# Reshaping a nanobody against an XRE-family transcriptional regulator

The target, a transcriptional regulator with an XRE-family helix-turn-helix domain: MTPLGERIRELRRERGVSQKDMAASIGVSAAYLSALEHGHRGVPTWAMIQKIIGYFNVIWDDAEELQKLAEGSHPRVVVDTAGLSAAATELANLMAEAIDELNDAELSALNAQVREAIARKKRR

The starting nanobody: EVQLVESGGGLVQAGESLRLSCAASGSIFTFLFMGWYRQPPGKQREGVAAITSQGYRGYAESVKGRFAISKANAKNTVYLQMNSLRPEDTAVYYCKVFTRGGSYWGQGTQVTVSS

In silico complex, binder last:
Amino acid sequence: MTPLGERIRELRRERGVSQKDMAASIGVSAAYLSALEHGHRGVPTWAMIQKIIGYFNVIWDDAEELQKLAEGSHPRVVVDTAGLSAAATELANLMAEAIDELNDAELSALNAQVREAIARKKRR
Amino acid sequence: EVQLVESGGGLVQAGESLRLSCAASGSIFTFLFMGWYRQPPGKQREGVAAITSQGYRGYAESVKGRFAISKANAKNTVYLQMNSLRPEDTAVYYCKVFTRGGSYWGQGTQVTVSS
């Protein structure tokens, strides 16, 4: 499951719309939409995100949220630590090994720590 | 930095129309979507209408059928046609643009609708 997929499912449920009906309305296969919601596809194109925005009539904070979620919804991420510090390599390998063992509260706390650290620093 | 310039606000009577425009400055500017928020007197800012770069549109329920948003891509300009205005449409109207580099707000234009 990706953040984008979860949000699309929530929007469908709020409106009482099936995957089949949504897929037909935005011109995609039901298989594509199902794969997108379950995190089995990569980030949709901006063209596709616009169709979803138009379908749900979400154009303010919700539209901005959808695009930001798409940017954070790559289900397969590679962290290349070649040329980085030993601490960076250790962190990347620890996360890869342990990430499926952490619960949502633990993951959210780690996400917050990383975001706070980034906010404190000037990085390219 | 993106600068947004709103125009077209003013004082009108109920039932009349206004057309707001919002021009975004920037030689390489490409928006993802642009739109309008409004802040009625003593109330929270609320979304009114927006349009995506490919022309998909959305409206608040309170303005559907009365307001129409459009864009002129060559000018990086968005228009809000406001028809059948009501006193409750009185607000400061703010243009907003969402880009890959962030969101930007205009300074606002006053729309006042008297009964």
């Amino acid at each position: 499951m990706t953040p984008l997929g979860e949000r699309i499912r929530e929007l469908r449920r709020e409106r009482g719309v099936s995957q089949k009906d949504m897929a037909a309305s935005i011109g995609v296969s039901a298989a594509y939409l199902s794969a997108l919601e379950h995190g089995h596809r990569g980030v949709p194109t901006w063209a596709m995100i616009q169709k979803i925005i138009g379908y749900f009539n979400v154009i303010w904070d919700d539209a901005e949220e959808l695009q930001k979620l798409a940017e954070g919804s790559h289900p397969r991420v590679v962290v290349d630590t070649a040329g980085l510090s030993a601490a960076a390599t250790e962190l990347a390998n620890l996360m890869a090994e342990a990430i499926d063992e952490l619960n949502d509260a633990e993951l959210s706390a780690l996400n917050a720590q990383v975001r706070e650290a980034i906010a404190r620093k000037k990085r390219r | 930095e993106v600068q947004l310039v709103e125009s077209g606000g003013g004082l009108v009577q109920a039932g009349e129309s206004l057309r707001l425009s919002c021009a975004a400055s920037g030689s390489i500017f490409t928006f993802l979507f642009m739109g309008w928020y409004r802040q009625p007197p003593g109330k929270q800012r609320e979304g009114v209408a927006a349009i995506t770069s490919q022309g998909y549109r959305g409206y608040a329920e309170s303005v559907k059928g009365r307001f129409a948003i459009s864009k002129a891509n060559a000018k990086n300009t968005v228009y809000l046609q406001m028809n059948s205005l009501r006193p409750e449409d009185t607000a400061v109207y703010y243009c907003k643009v969402f880009t890959r580099g962030g969101s930007y707000w205009g300074q606002g234009t006053q729309v006042t609708v008297s009964s």

On the target, the site ran from a helix carrying Trp46, Gln50 and Gly54, through a loop containing Ile59 and Trp60, to a helix carrying Glu64 and Gln67. The nanobody met it with all three CDR loops and framework Tyr37. Residues are numbered sequentially along each chain, without an antibody numbering scheme.

Every structure and binding outcome here was computed, and none was measured. Each variant was built on and compared with the parent, meaning the best design up to that point.

## F29S + G58D

In the binder, Phe29 of CDR1 had no steady contact, and Gly58 of CDR2 only grazed target Asn57 and Ile59. With both replaced, the predicted hold tightened, and this variant became the parent.

The pose shifted. Asp58 packed against target Ile59 and Trp60 and hydrogen-bonded to Trp60, while the backbone of binder residues 29 to 31 bonded to target Gln50 and Trp46. These gains apparently outweighed bonds lost from binder Tyr37 and Thr52, though neither replacement can take sole credit.

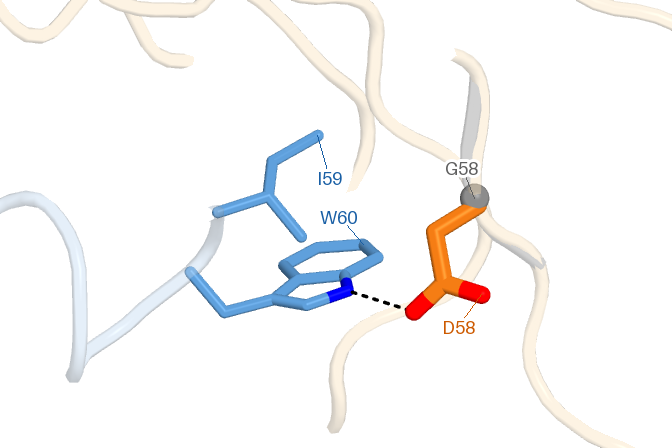
G58D beside target Ile59 and Trp60, with the old binder laid onto the new pose (old side chain gray, new orange, target blue). Dashes in these pictures mark polar contacts in a single prediction; the text goes by what most predictions agree on, which may be fewer bonds.

## S53G + Y56V + F98W

Binder Ser53 hydrogen-bonded to target Gln50, Tyr56 lay against target Asn57 and Ile59, and Phe98 against target Glu64 and Gln67. Introducing the three replacements sharply lowered predicted affinity.

No reliable pose emerged. Losing a hydroxyl, shrinking one aromatic and enlarging another could each have contributed.

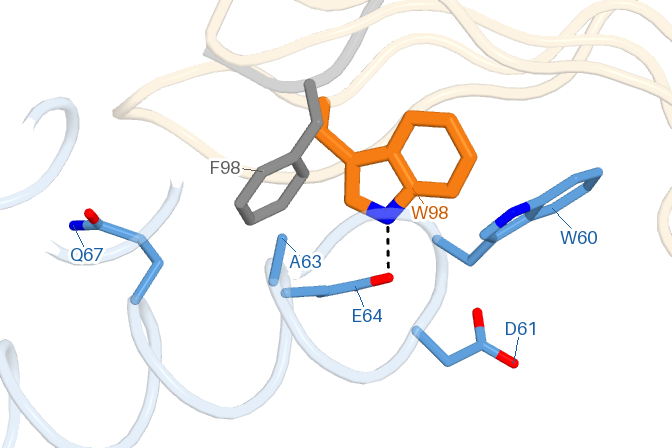
F98W with target Trp60, Ala63, Glu64 and Gln67.

## F98Q

The ring of Phe98, in the binder's CDR3, rested on target Glu64 and Gln67. Given glutamine there, predicted binding rose, and F98Q was carried forward.

Gln98 still packed on Glu64 and added a hydrogen bond to Gln67, as did the backbones of binder Thr99 and Arg100. An amide probably suits this polar patch better than a ring that can offer no such bond.

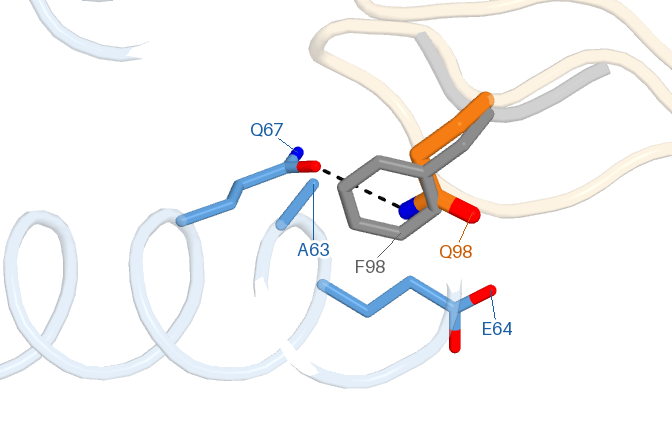
F98Q with target Ala63, Glu64 and Gln67.

## R100P

Binder Arg100 leaned on target Trp46 and bonded through its backbone to target Gln67. The modelled R100P complex bound far less tightly than the parent.

Proline kept the Trp46 contact but lost the bond. It has no backbone NH and restricts the chain's shape, either of which may have unsettled CDR3.

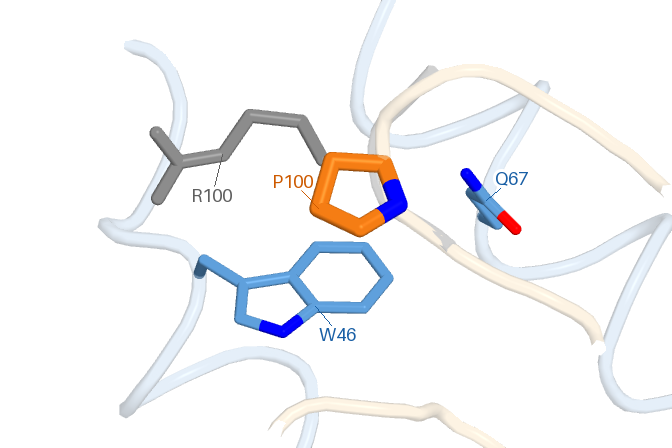
R100P with target Trp46 and Gln67.

## F33N + S53D + D58R

Binder Phe33 covered target Ile59, Trp60, Ala63 and Glu64, while Ser53 bonded to target Gln50 and Asp58 to target Trp60. With these replacements present, the predicted hold loosened drastically.

The variant could not be placed with confidence. Removing a central aromatic and reversing the charge at 58 are both plausible causes.

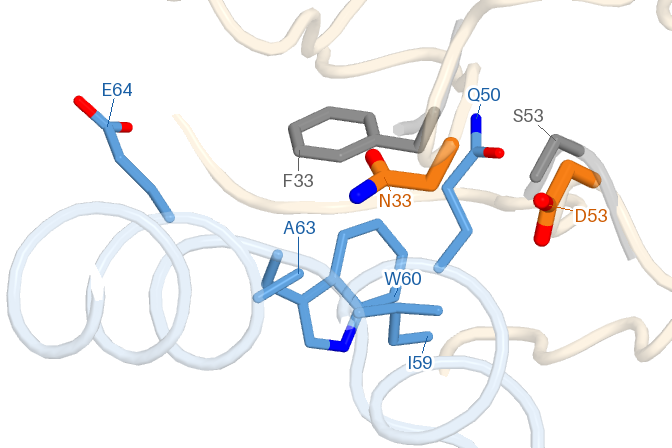
F33N and S53D with target Gln50, Ile59, Trp60, Ala63 and Glu64.

## Q54N + G102Y + S103G

Binder Gln54 packed on target Gly54, whereas Gly102 and Ser103 merely brushed target Gln67 and Glu64. Replacing all three cut predicted affinity steeply.

There was no dependable pose, and such light contacts hardly explain the loss. Moving a glycine within CDR3 may have altered the loop's shape.

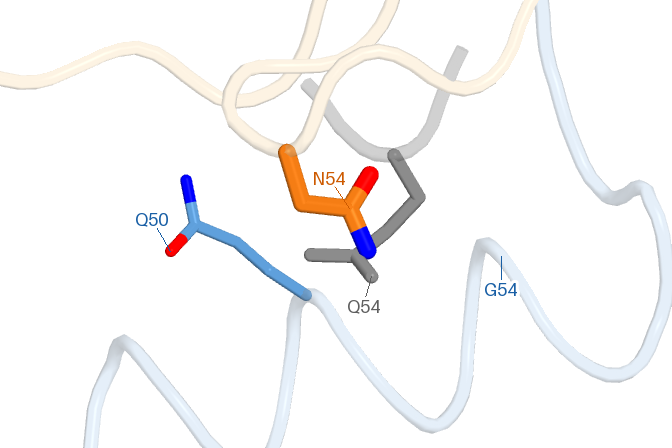
Q54N with target Gln50 and Gly54.

## D58N + T99D + S103Y

Binder Asp58 engaged target Ile59 and Trp60, the Thr99 backbone bonded to target Gln67, and Ser103 skimmed target Glu64. Given these replacements, predicted binding dropped a long way.

The pose was uncertain. Neutralizing Asp58 might have weakened its bond, or the new aspartate might have been repelled by the target's acidic Glu64.

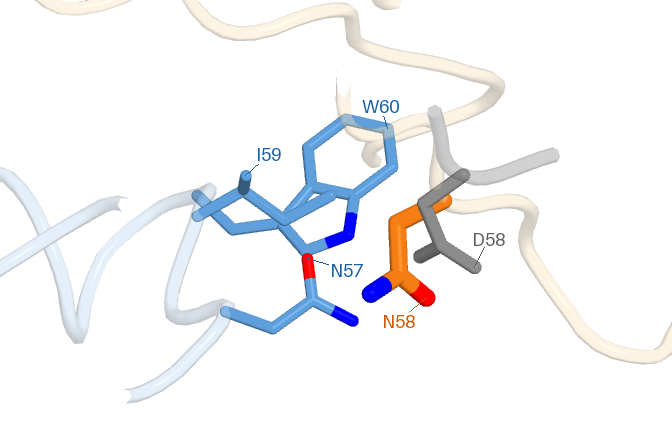
D58N with target Asn57, Ile59 and Trp60.

## Q54N + R100P

Binder Gln54 sat against target Gly54, and Arg100 contacted target Trp46 and Gln67. This variant's complex was predicted to bind much less tightly than the parent.

Asn54 scarcely reached Gly54, and Pro100 again lacked the Gln67 bond. Since proline alone had caused a large drop, it was the likelier cause.

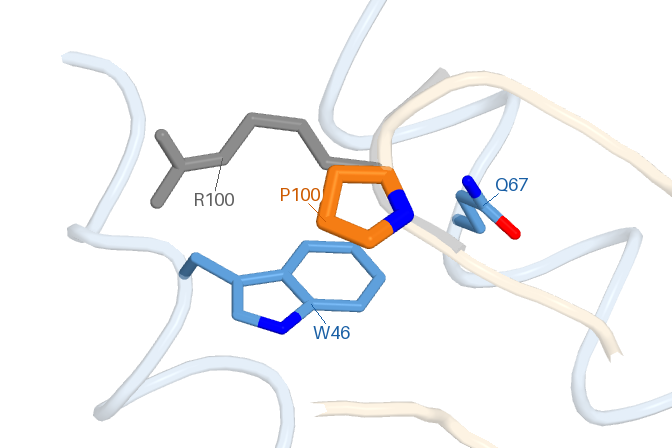
R100P with target Trp46 and Gln67.

## T30S + S53F + Q54N

Binder Thr30 made a backbone bond to target Trp46, Ser53 bonded to target Gln50, and Gln54 touched target Gly54. With the three replacements in place, the modelled hold tightened, giving a new parent.

Ser30 bonded to Trp46, and Asn54 made little contact. Phe53 gave up the hydrogen bond but spread across target Gln50, Ile53 and Gly54. Glycine leaves room for a ring on a helix surface, so this packing is an appealing explanation, although S53F was not tested alone.

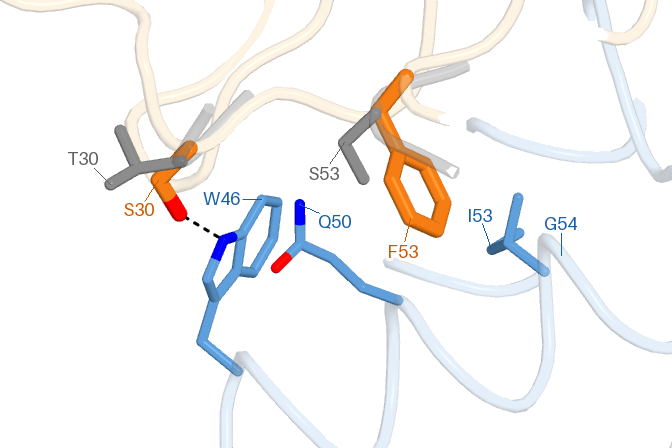
S53F and T30S with target Trp46, Gln50, Ile53 and Gly54.

## F33Y + R100Q

Binder Phe33 lay on target Ile59, Trp60, Ala63 and Glu64, and Arg100 still met target Trp46 and Gln67. Introducing the pair lowered predicted affinity.

Gln100 preserved arginine's contacts, while Tyr33 exchanged packing on Glu64 for a hydrogen bond. That bond may not have repaid the cost of drawing a hydroxyl out of water.

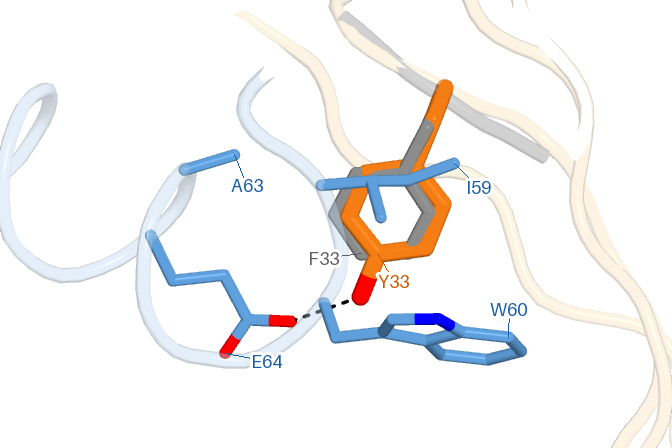
F33Y with target Ile59, Trp60, Ala63 and Glu64.

## Y56F + D58S + G102L

Binder Tyr56 and Asp58 together covered target Asn57, Ile59 and Trp60, and Gly102 grazed target Gln67. With these three changed, computed binding fell sharply.

No convincing pose was found. Serine may be too short to stand in for Asp58, but the other replacements could equally be responsible.

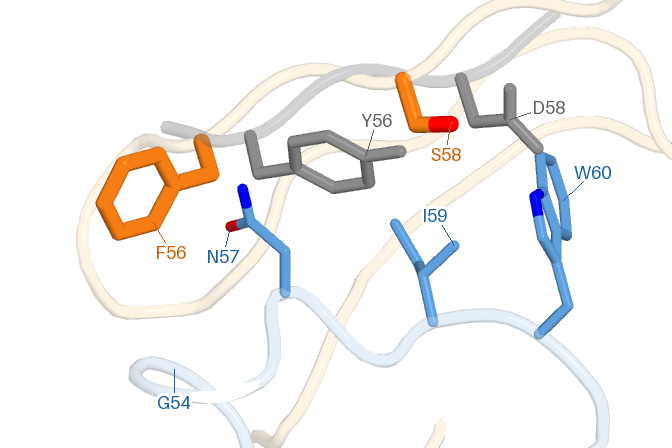
D58S and Y56F with target Gly54, Asn57, Ile59 and Trp60.

## S30N + R57A + T99A

Binder Ser30 bonded to target Trp46 and the Thr99 backbone to target Gln67, while Arg57 had no steady partner. The resulting complex was predicted to bind more tightly than the parent, and all three replacements were kept.

Asn30 and Ala99 bonded to those same residues through their backbones, and Ala57 made no lasting contact. Elsewhere, binder Leu32 packed on target Ile49, and binder Asn54 bonded to the backbone of target Gly54. The benefit may have come indirectly, from how the loops settled.

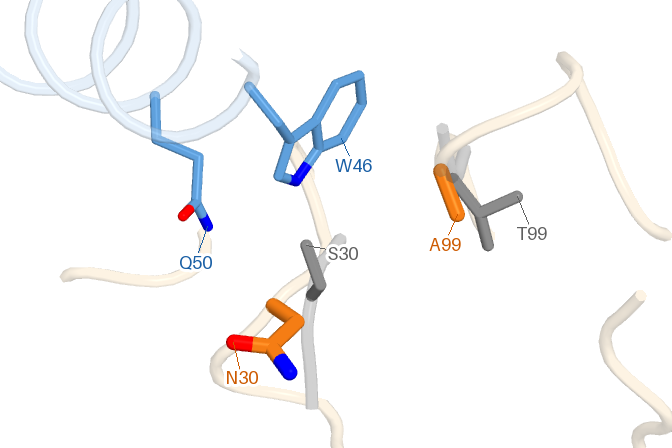
S30N and T99A with target Trp46 and Gln50.

## A50V + I51D + D58K

Binder Ala50 fitted against target Ile59 and Trp60, Ile51 just reached Ile59, and Asp58 bonded to Trp60. With these replacements, the predicted hold became far looser.

The pose could not be trusted. Besides the charge reversal at 58, valine may have crowded the interface, and aspartate at the usually buried position 51 may have disturbed the nanobody's fold.

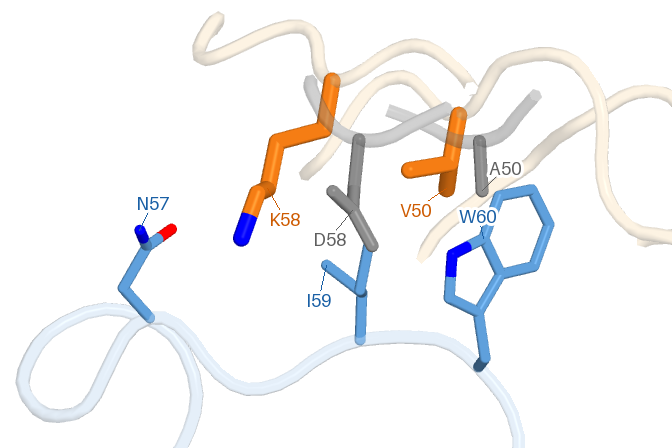
A50V and D58K with target Asn57, Ile59 and Trp60.

## R100Q

In this parent, binder Arg100 simply packed on target Trp46. Introducing glutamine kept predicted affinity about the same, and the parent stayed.

Gln100 made the same contact, so the positive charge seemed dispensable. That points to F33Y as the cause of the earlier paired loss, albeit on a different parent.

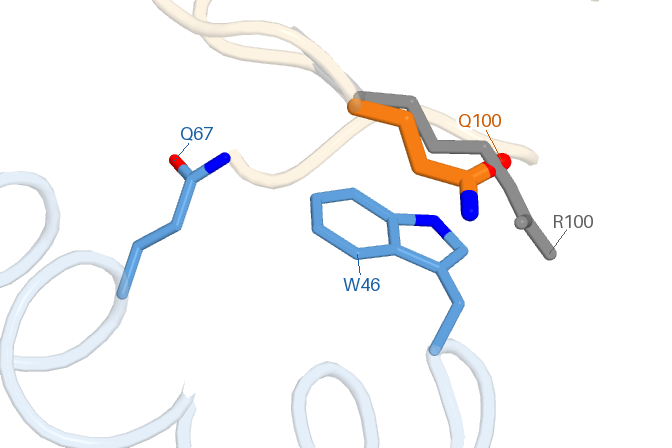
R100Q with target Trp46 and Gln67.

## N30D + F31L

The backbones of binder Asn30 and Phe31 bonded to target Trp46 and Gln50, respectively. Given these replacements, predicted binding dropped steeply.

Both bonds survived, and Asp30 also packed on Trp46. However, binder Ser29 lost its bond to Gln50, and Leu32 came away from target Ile49 and Gln50. One or both old side chains probably helped hold CDR1 in shape.

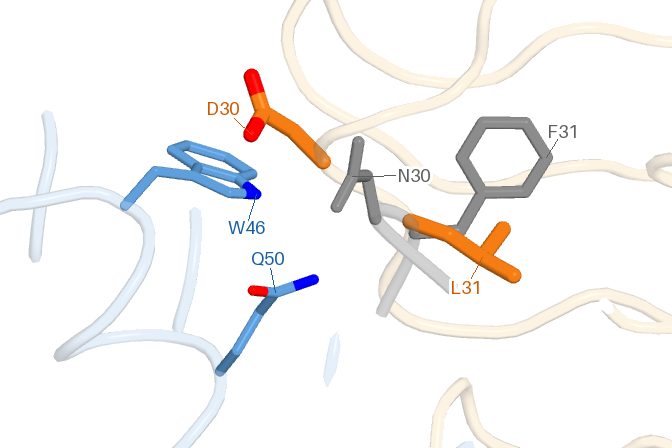
N30D and F31L with target Trp46 and Gln50.

## F53N + D58G

Binder Phe53 covered target Gln50, Ile53 and Gly54, and Asp58 gripped target Trp60. This variant's modelled complex bound far less tightly than the parent.

Both smaller residues hardly touched the target, and binder Thr52 lost contact with target Ile59. CDR2 seemed to have lost two anchors at once.

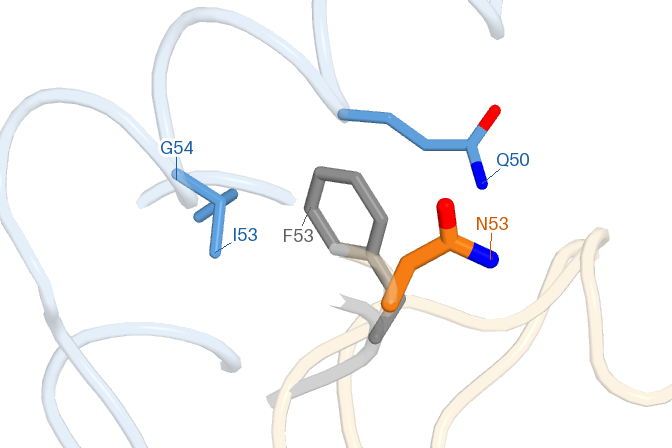
F53N with target Gln50, Ile53 and Gly54.

## Q98F + G102Q

Binder Gln98 packed on target Glu64 and bonded to target Gln67, which Gly102 brushed. With both replaced, the predicted hold loosened greatly.

Phe98 packed without a hydrogen bond, and Gln102 found no steady partner. Binder Ala99 and Asn54 also lost their bonds, and Phe53 left target Ile53. This agrees with the earlier preference for glutamine at 98, though G102Q may have contributed.

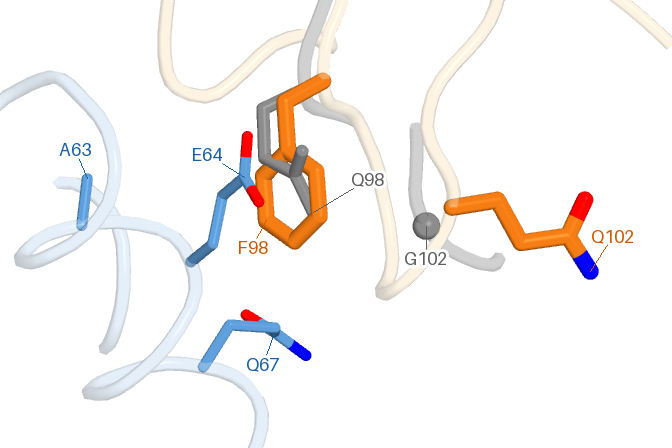
Q98F and G102Q with target Ala63, Glu64 and Gln67.

## The best design and what the target wants

The best design came from the S30N + R57A + T99A variant: EVQLVESGGGLVQAGESLRLSCAASGSISNFLFMGWYRQPPGKQREGVAAITFNGYADYAESVKGRFAISKANAKNTVYLQMNSLRPEDTAVYYCKVQARGGSYWGQGTQVTVSS

Relative to the start, it carried F29S + T30N + S53F + Q54N + R57A + G58D + F98Q + T99A. It was predicted to bind far better, with a confidently modelled interface.

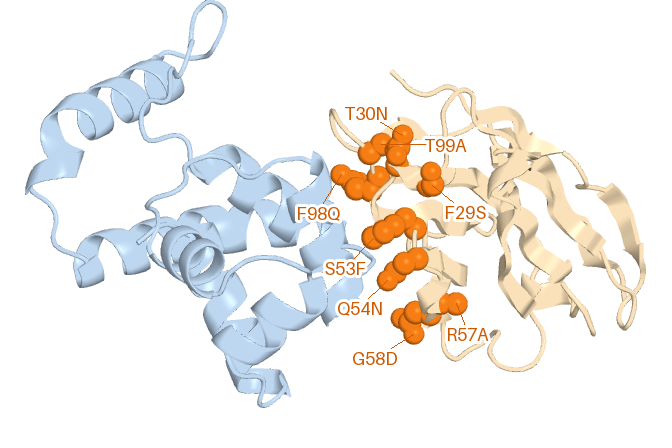
The final complex, with the target pale blue, the binder pale orange and side chains that differ from the start as orange spheres.

The predictions favor a binder with a nonpolar center. Its Leu32 and Phe53 covered the target helix around Gln50 and Ile53, while Phe33, a small Ala50, Tyr37 and Tyr56 gathered around target Ile59 and Trp60.

Around that center, they favor well-placed polar groups on the binder: Asp58 for target Trp60, Gln98 for target Gln67, and Lys96, never varied, in a salt bridge with target Glu64. Backbone bonds from binder residues 29 to 31 and 99 completed the interface, so loop shape appears to matter too. Position 100 accepted arginine or glutamine against target Trp46.

The predictions argue against proline at binder position 100, phenylalanine at 98 and probably tyrosine at 33. Every variant that replaced Asp58, Tyr56, Phe31 or Gly102 also fared much worse, but each carried other replacements, so keeping those residues is a precaution rather than an established rule.